Editing a nanobody against an IS110-like transposase

The binder covered a mostly helical surface, with an adjoining loop, on a clostridial protein containing an IS110-like transposase N-terminal domain. The patch mixes acidic, small polar and hydrophobic side chains. All structures and binding effects described here were predicted by computation, with no experimental measurement.

Target sequence, possibly a single domain: MNAVGIDVSKGKSMVAALRPFGEIVAKPFEVPHTSSGFHQLVDQLSSLDGSTRIIMEHTGRYYEPMARWLSDSGFFVSTVNPKLIKDYGNNTLRKVKTDKADSVKIARYALDNWQDLRQYTSMDIIRNQLKIMNHQFSFYMK

Starting nanobody: DVQLQESGGGLVQAGGSLRLSCAASGSIDSYYLVGWWRQAPGKEREFVARISRREQEALADSVKGRFTISIDSAENTLALQMNRLKPEDTAVYYCFAINQDTYWGQGTQVTVSS

Modelled complex:
Amino acid sequence: MNAVGIDVSKGKSMVAALRPFGEIVAKPFEVPHTSSGFHQLVDQLSSLDGSTRIIMEHTGRYYEPMARWLSDSGFFVSTVNPKLIKDYGNNTLRKVKTDKADSVKIARYALDNWQDLRQYTSMDIIRNQLKIMNHQFSFYMK
Amino acid sequence: DVQLQESGGGLVQAGGSLRLSCAASGSIDSYYLVGWWRQAPGKEREFVARISRREQEALADSVKGRFTISIDSAENTLALQMNRLKPEDTAVYYCFAINQDTYWGQGTQVTVSS
């Protein structure tokens, strides 16, 4: 069980990978939101032995390209309500508030809730595409 | 822009083999990731296999040991060799390719009879 926590920001993400019992498989590292950054991430995650699940918060507008791209690549991706991550953090030991620490917290949440993670699906991708089409349509109607 | 065309689908008996091919407009080596998804009637899409530009492979657990993914750079094609086929492998198989966006083929039907 490899839990990959992604803390998505504008233009970059912090990524950490954990196994059960506190084993750190990948310490937090930065992934720029570029084609080469995404491909390097896929290569790194593909090298992990065992079941791998990727978790990120569905906050703001920056998570959707990452979620779609990783899902299309064939990874199990789960997007989680930010409140659940916040509540999880409030019920655990105090954490250092950094991008690196947040990616670890997300990964640990995923390990603790492994069986309840919902996969980001083709319906979520279609829903996102409809949002893009509606935006483009509104632009042209001016 | 990008066109992906699958071929090699068909009807085969259980235990048999098929080889799927995907031809791409433009160089297949220009994509960072290429692979296969499948969809059986009334089911969600299922990941089958991928291969990266660095030739790192990943296959779904349901097909490991039976399916092999490869790129033929000289022929500019992606291939999926499917051995020991089962009725559960019956689906439409879609080629996909990723650079900044994801591109999909139209699909090829694979039917495995018992």
């Amino acid at each position: 069980m490899n839990a990959v926590g992604i803390d998505v920001s504008k233009g970059k993400s912090m990524v950490a990978a954990l196994r059960p019992f506190g084993e750190i498989v990948a310490k937090p590292f930065e992934v720029p939101h570029t084609s080469s950054g995404f491909h390097q991430l896929v290569d790194q995650l593909s090298s992990l032995d065992g079941s791998t699940r990727i978790i990120m918060e569905h906050t703001g507008r920056y998570y959707e390209p990452m979620a779609r791209w990783l899902s299309d690549s064939g990874f199990f991706v789960s997007t989680v309500n930010p409140k659940l991550i916040k509540d999880y953090g409030n019920n655990t030991l105090r954490k250092v508030k950094t991008d690196k620490a947040d990616s670890v917290k997300i990964a640990r949440y995923a390990l603790d809730n492994w069986q309840d993670l919902r996969q980001y699906t083709s319906m979520d991708i279609i829903r996102n595409q409809l949002k893009i089409m509606n935006h483009q349509f509104s632009f042209y109607m001016k | 822009d990008v066109q992906l065309q699958e071929s090699g689908g068909g009807l085969v008996q259980a235990g048999g083999s098929l080889r799927l091919s995907c031809a791409a407009s433009g160089s297949i080596d220009s994509y960072y990731l290429v692979g296969w998804w499948r969809q059986a009637p009334g089911k969600e899409r299922e990941f089958v296999a991928r291969i990266s530009r660095r030739e790192q492979e990943a296959l779904a657990d349901s097909v490991k040991g039976r399916f092999t993914i490869s790129i033929d750079s000289a022929e500019n094609t992606l291939a999926l060799q499917m051995n020991r086929l089962k009725p559960e492998d019956t689906a439409v198989y879609y080629c996909f390719a990723i650079n900044q966006d994801t591109y999909w083929g139209q699909g090829t039907q694979v039917t495995v009879s018992s």

Numbering is sequential along each chain rather than by antibody convention. In the starting model, the nanobody's CDR1 and CDR2 lay along the target helix bearing His39, Val42, Asp43 and Ser46. Its CDR3 and framework gathered around the target's Trp69, Asp72 and Gly74. Each variant was made from, and compared with, the best design up to that point, called the working design.

Variant 1. Y32N, in CDR1, was predicted to be damaging. The binder's Tyr32 had rested against the target's His39, and with asparagine there the complex could not be modelled with confidence. A small amide probably could not replace the ring's broad contact surface.

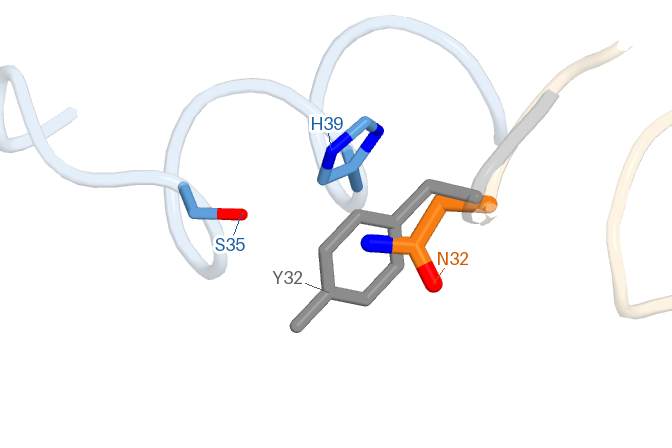
Y32N near target Ser35 and His39, with the old side chain gray, the new one orange and target residues blue. Each close-up shows one of several predicted models, with close polar atoms joined by dashes; the description keeps to bonds found in a majority of the models.

Variant 2. L33M in CDR1 with R50L in CDR2 was inferior by the score, and gave no reliable binding geometry. Leu33 had contacted the target's Val42 and Ser73. Arg50 had hydrogen-bonded to target Ser46 and the Ser73 backbone while leaning on Phe75. Leucine cannot make those bonds, a plausible cost, though the methionine may also have contributed.

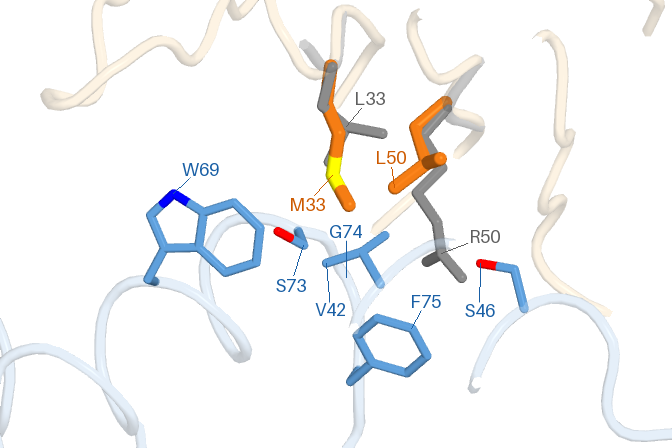
L33M and R50L laid onto the earlier pose, near target Val42, Ser46, Ser73 and Phe75.

Variant 3. Y32F with the CDR3 edit T102P was predicted to be tolerated, but brought no gain and was not kept. Phe32 retained the contact with target His39 and reached Val42, Asp43 and Trp69, while the binder's Leu33 lost Val42. Pro102 still touched target Asp72, without threonine's hydrogen bond. Gains and losses may have cancelled.

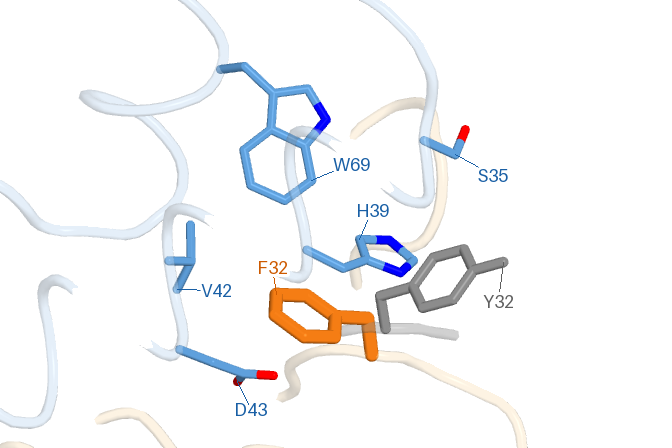
Y32F among target Ser35, His39, Val42, Asp43 and Trp69.

Variant 4. Y32S together with L33H was predicted to be severely damaging, leaving the binder's placement uncertain. One edit removed the ring beside target His39, and the other put a polar group where leucine had met Val42 and Ser73. Together they probably stripped CDR1 of too much nonpolar surface.

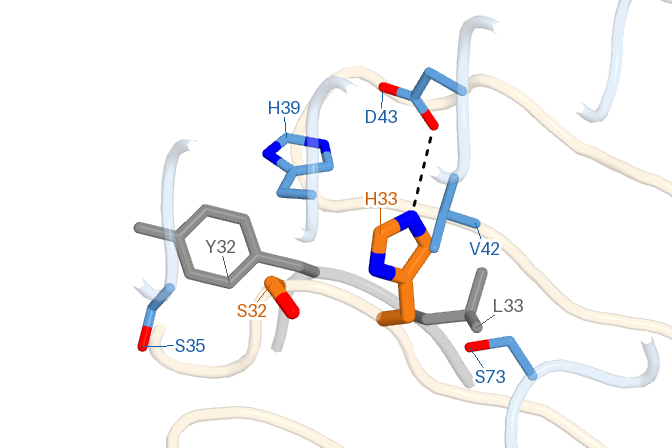
Y32S and L33H beside target His39, Val42, Asp43 and Ser73.

Variant 5. R54K in CDR2, paired with T102A, was far inferior by the score. Arg54 had formed a salt bridge with target Asp43, and Thr102 a hydrogen bond with Asp72. Lysine keeps the charge but changes its geometry, while alanine loses both hydroxyl and bulk. No dependable model emerged to show which mattered.

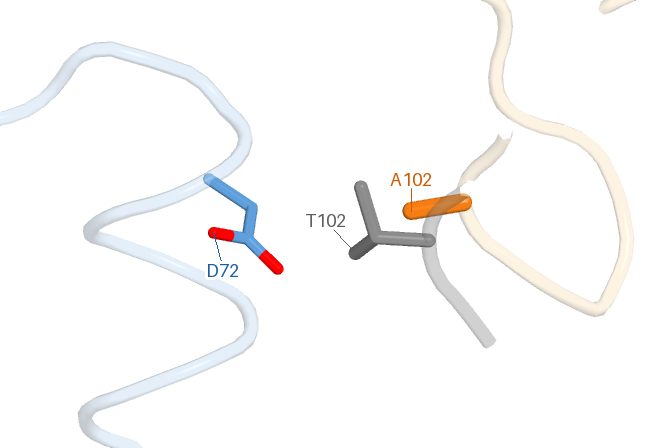
T102A next to target Asp72.

Variant 6. The CDR2 edits S52Y and R54K were predicted to be strongly damaging, again without a trustworthy complex. Ser52 had only grazed target Asp43, so a tyrosine may have crowded the helix. Since Lys54 was present in this variant and the last, it remained a suspect too.

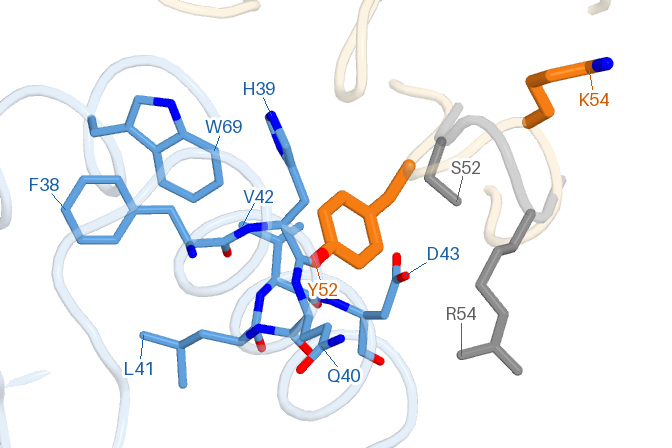
S52Y and R54K laid onto the earlier pose, near target His39, Val42 and Asp43.

Variant 7. Combining Y32N with R50S gave a design far inferior by the score, whose docking was unresolved. Serine is too short to span target Ser46, Ser73 and Phe75 as Arg50 had. The drop exceeded that for Y32N alone, suggesting that the arginine made its own contribution.

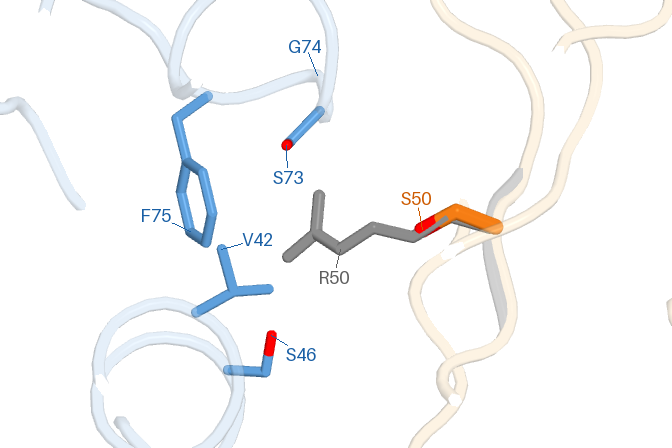
R50S laid onto the earlier pose, facing target Ser46, Ser73 and Phe75.

Variant 8. N99L, in CDR3, was predicted to be advantageous and became the working design. Asn99 had brushed the target's Ser35, His39 and Trp69, and leucine made only faint contact with Ser35 and Trp69. The benefit may have been indirect, because the binder's Tyr32 now settled against those same residues, although Leu33 lost target Val42.

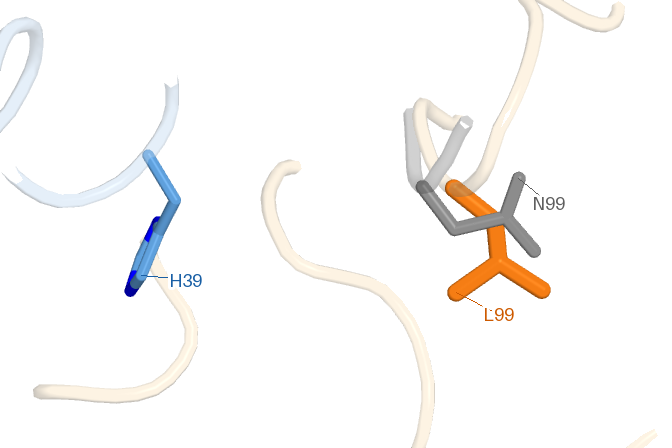
N99L beside target His39.

Variant 9. Q100D with D101E, also in CDR3, was superior by the score, and both edits were carried forward. Asp100 skimmed target Ser35 and Trp69 much as glutamine had. Glu101 had no persistent partner, whereas aspartate had lightly touched target Arg68. These contacts do not explain the gain.

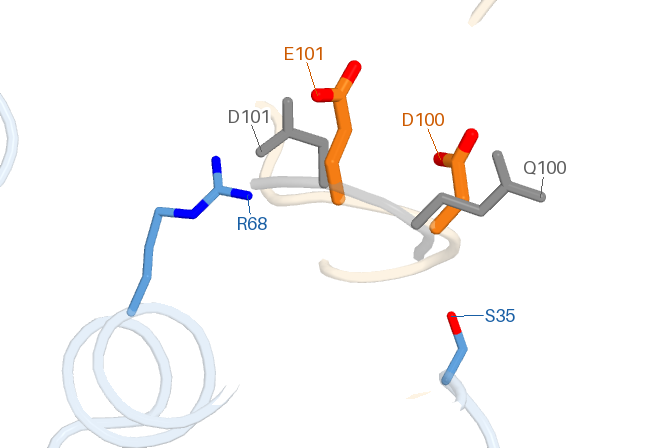
Q100D and D101E near target Ser35 and Arg68.

Variant 10. Y32H was inferior by the score. Histidine stayed against target His39 and hydrogen-bonded to its backbone, and the backbone of the binder's Leu99 also bonded to His39. However, tyrosine's contacts with target Ser35 and Trp69 disappeared. In this setting the new bonds apparently did not repay the lost packing.

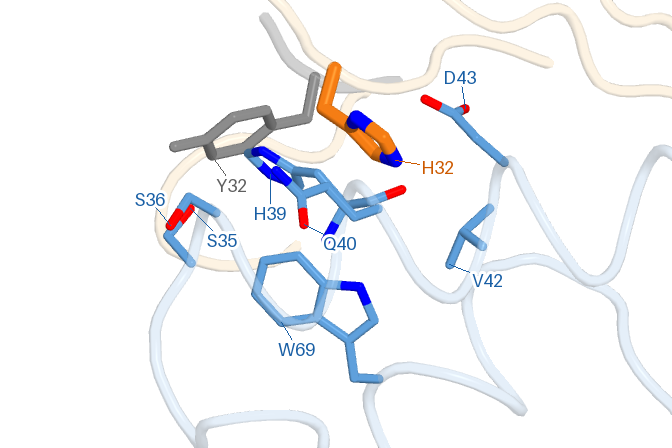
Y32H among target Ser35, His39, Asp43 and Trp69.

Variant 11. R54S and A58N, both in CDR2, were predicted to be advantageous and entered the working design. Ser54 replaced the salt bridge to target Asp43 with a hydrogen bond, and the binder's Ser52 gained one to the same residue. Asn58 lay against target Ser46 and bonded to its backbone, where alanine had made no lasting contact. The binder's Gln56 also packed against Ser46. Short polar groups seemed to suit this helix, and the salt bridge was dispensable in this combination.

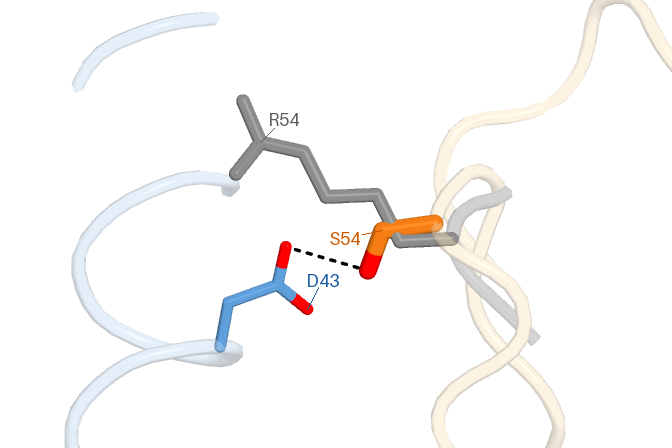
R54S next to target Asp43.

Variant 12. R50G with the CDR3 edit I98P was predicted to be severely damaging, and no convincing complex formed in the model. Glycine removed the side chain linking target Ser46, Ser73 and Phe75. Proline replaced an isoleucine that had covered target Trp69 and Asp72, and may have distorted the loop. Either change could account for the result.

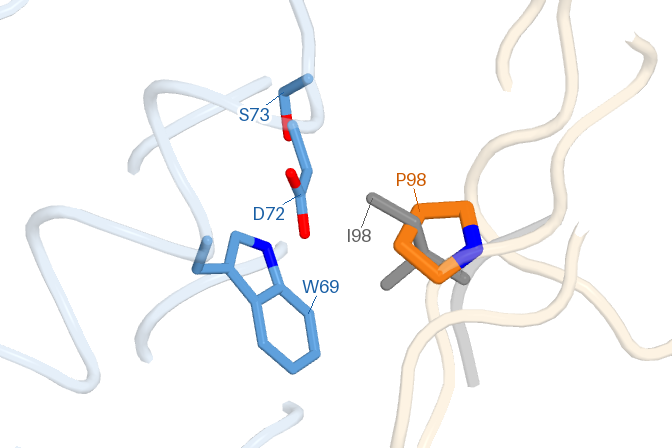
I98P laid onto the earlier pose, near target Trp69, Asp72 and Ser73.

Variant 13. The reversion E101D was predicted to be tolerated, with essentially no change in standing, so Glu101 stayed. Aspartate formed a salt bridge with target Arg68, where glutamate had lacked a steady contact. An ion pair at the rim may gain little because water competes for both charges.

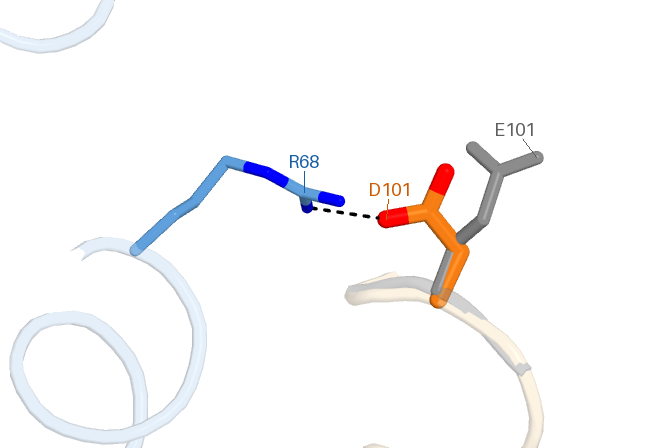
E101D beside target Arg68.

Variant 14. T102I alone was far inferior by the score. Isoleucine contacted target Trp69 and Asp72 but could not hydrogen-bond to the latter. The binder's Ile98 and Leu99 gained contacts with His39, while Tyr32 lost Ser35 and Trp69, and Ser54 lost its bond to Asp43. Proline had been tolerated here alongside Y32F, so the missing hydroxyl may not be the whole cause. The larger side chain perhaps shifted the interface.

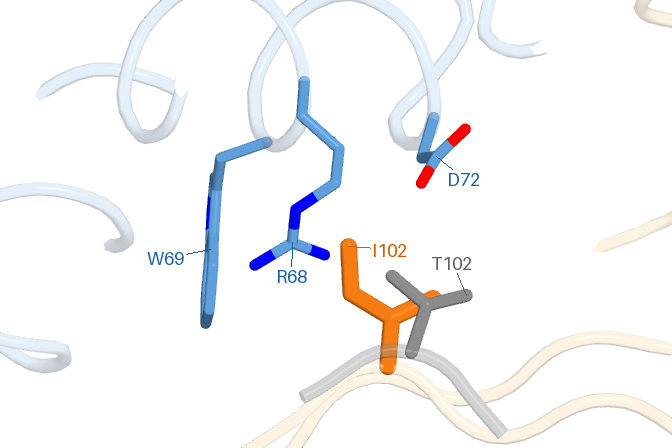
T102I among target Arg68, Trp69 and Asp72.

Variant 15. Q56I in CDR2, combined with T102I, was predicted to be damaging, though less so than T102I alone. Ile56 gave up glutamine's hydrogen bond to target Ser46 but lay against both Ser46 and Asp43, and Asn58 gained a bond to Ser46. Ile102 again lacked the bond to target Asp72, Tyr32 again lost Ser35 and Trp69, and Ile98 lost Asp72. The added CDR2 packing may have partly compensated.

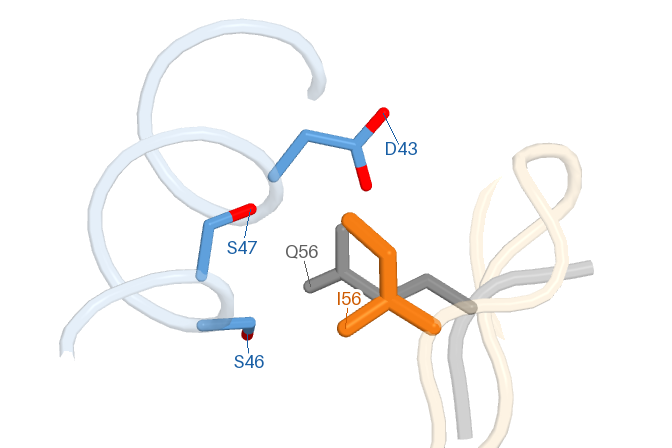
Q56I facing target Asp43, Ser46 and Ser47.

Variant 16. S52G with N58K was inferior by the score. Neither new residue held a steady contact, so their predecessors' hydrogen bonds to target Asp43 and the Ser46 backbone were gone. The binder's Arg50, Ser54 and Gln56 also lost contacts with Phe75, Asp43 and Ser46, respectively. CDR2 appeared to loosen, despite a new contact between Leu33 and target His39.

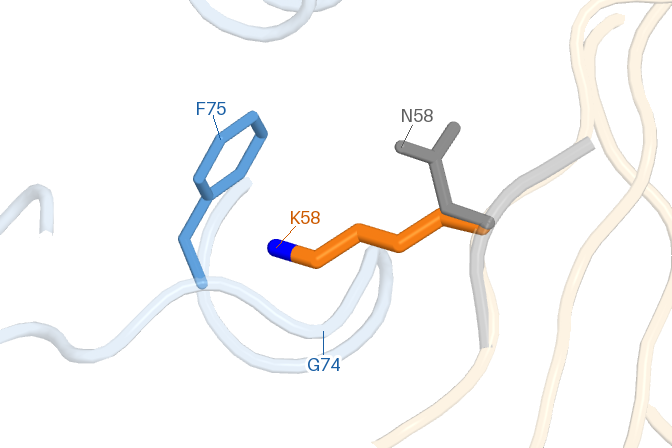
N58K near target Gly74 and Phe75, with the old binder laid onto the new pose.

Variant 17. Y32H together with S52L was predicted to be advantageous and was adopted. His32 gave up tyrosine's contacts with target Ser35, Ser36 and Trp69, but lay against His39 and Val42 and hydrogen-bonded to Asp43 and the His39 backbone. Leu52 traded serine's bond to Asp43 for packing across Val42, Asp43 and Ser46. The binder's Leu99 backbone and Asp100 bonded to His39 and Ser35, respectively, while Leu33, Ser54 and Gln56 lost contacts. Y32H alone had been inferior, so leucine may have supplied the missing packing, but CDR2 had also changed since then and neither edit can take sole credit.

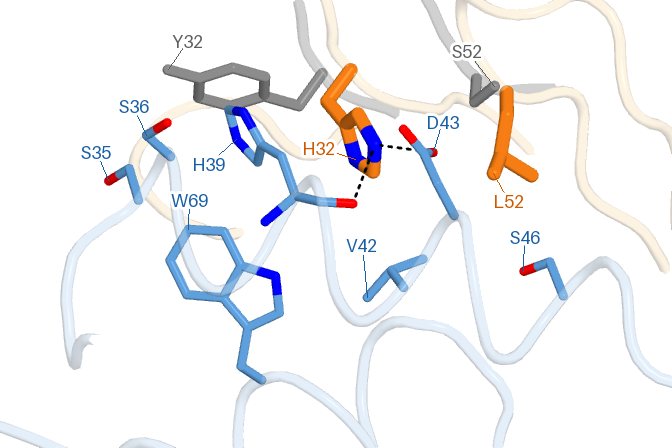
Y32H and S52L along target His39, Val42, Asp43 and Ser46.

That variant was the best overall, far superior to the start by the score and with a confidently predicted interface. It carried Y32H, S52L, R54S, A58N, N99L, Q100D and D101E.

Final nanobody: DVQLQESGGGLVQAGGSLRLSCAASGSIDSYHLVGWWRQAPGKEREFVARILRSEQENLADSVKGRFTISIDSAENTLALQMNRLKPEDTAVYYCFAILDETYWGQGTQVTVSS

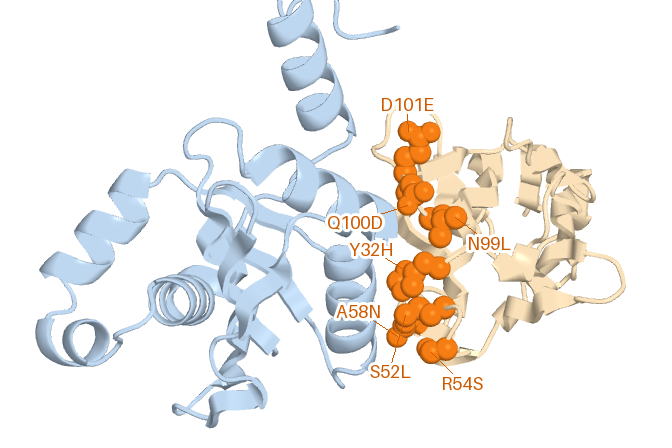
The final complex, with the target pale blue, the binder pale orange and side chains that differ from the start as orange spheres.

For this target, the predictions favored a ring at binder position 32 against His39, with histidine succeeding in the company of Leu52, a medium-sized hydrophobe over Val42. They favored Arg50 spanning target Ser46, Ser73 and Phe75, and short polar residues at binder positions 54 and 58. In CDR3 they favored Ile98 over Trp69, Leu99 and Asp100 near His39 and Ser35, and compact Thr102 bonded to Asp72. The framework's Trp37, Arg45 and Phe47 covered the target from Ser71 to Gly74, and Glu44 bonded to Ser122, although none of these was varied.

The clearest things to avoid were asparagine at position 32 and isoleucine at 102. Replacing Arg50, or introducing Tyr52, Lys54, Lys58 or Pro98, was also disfavored, though only ever in combination with another edit. Salt bridges to target Asp43 and Arg68 appeared optional, and the predictions gave more support to close packing backed by well-placed hydrogen bonds.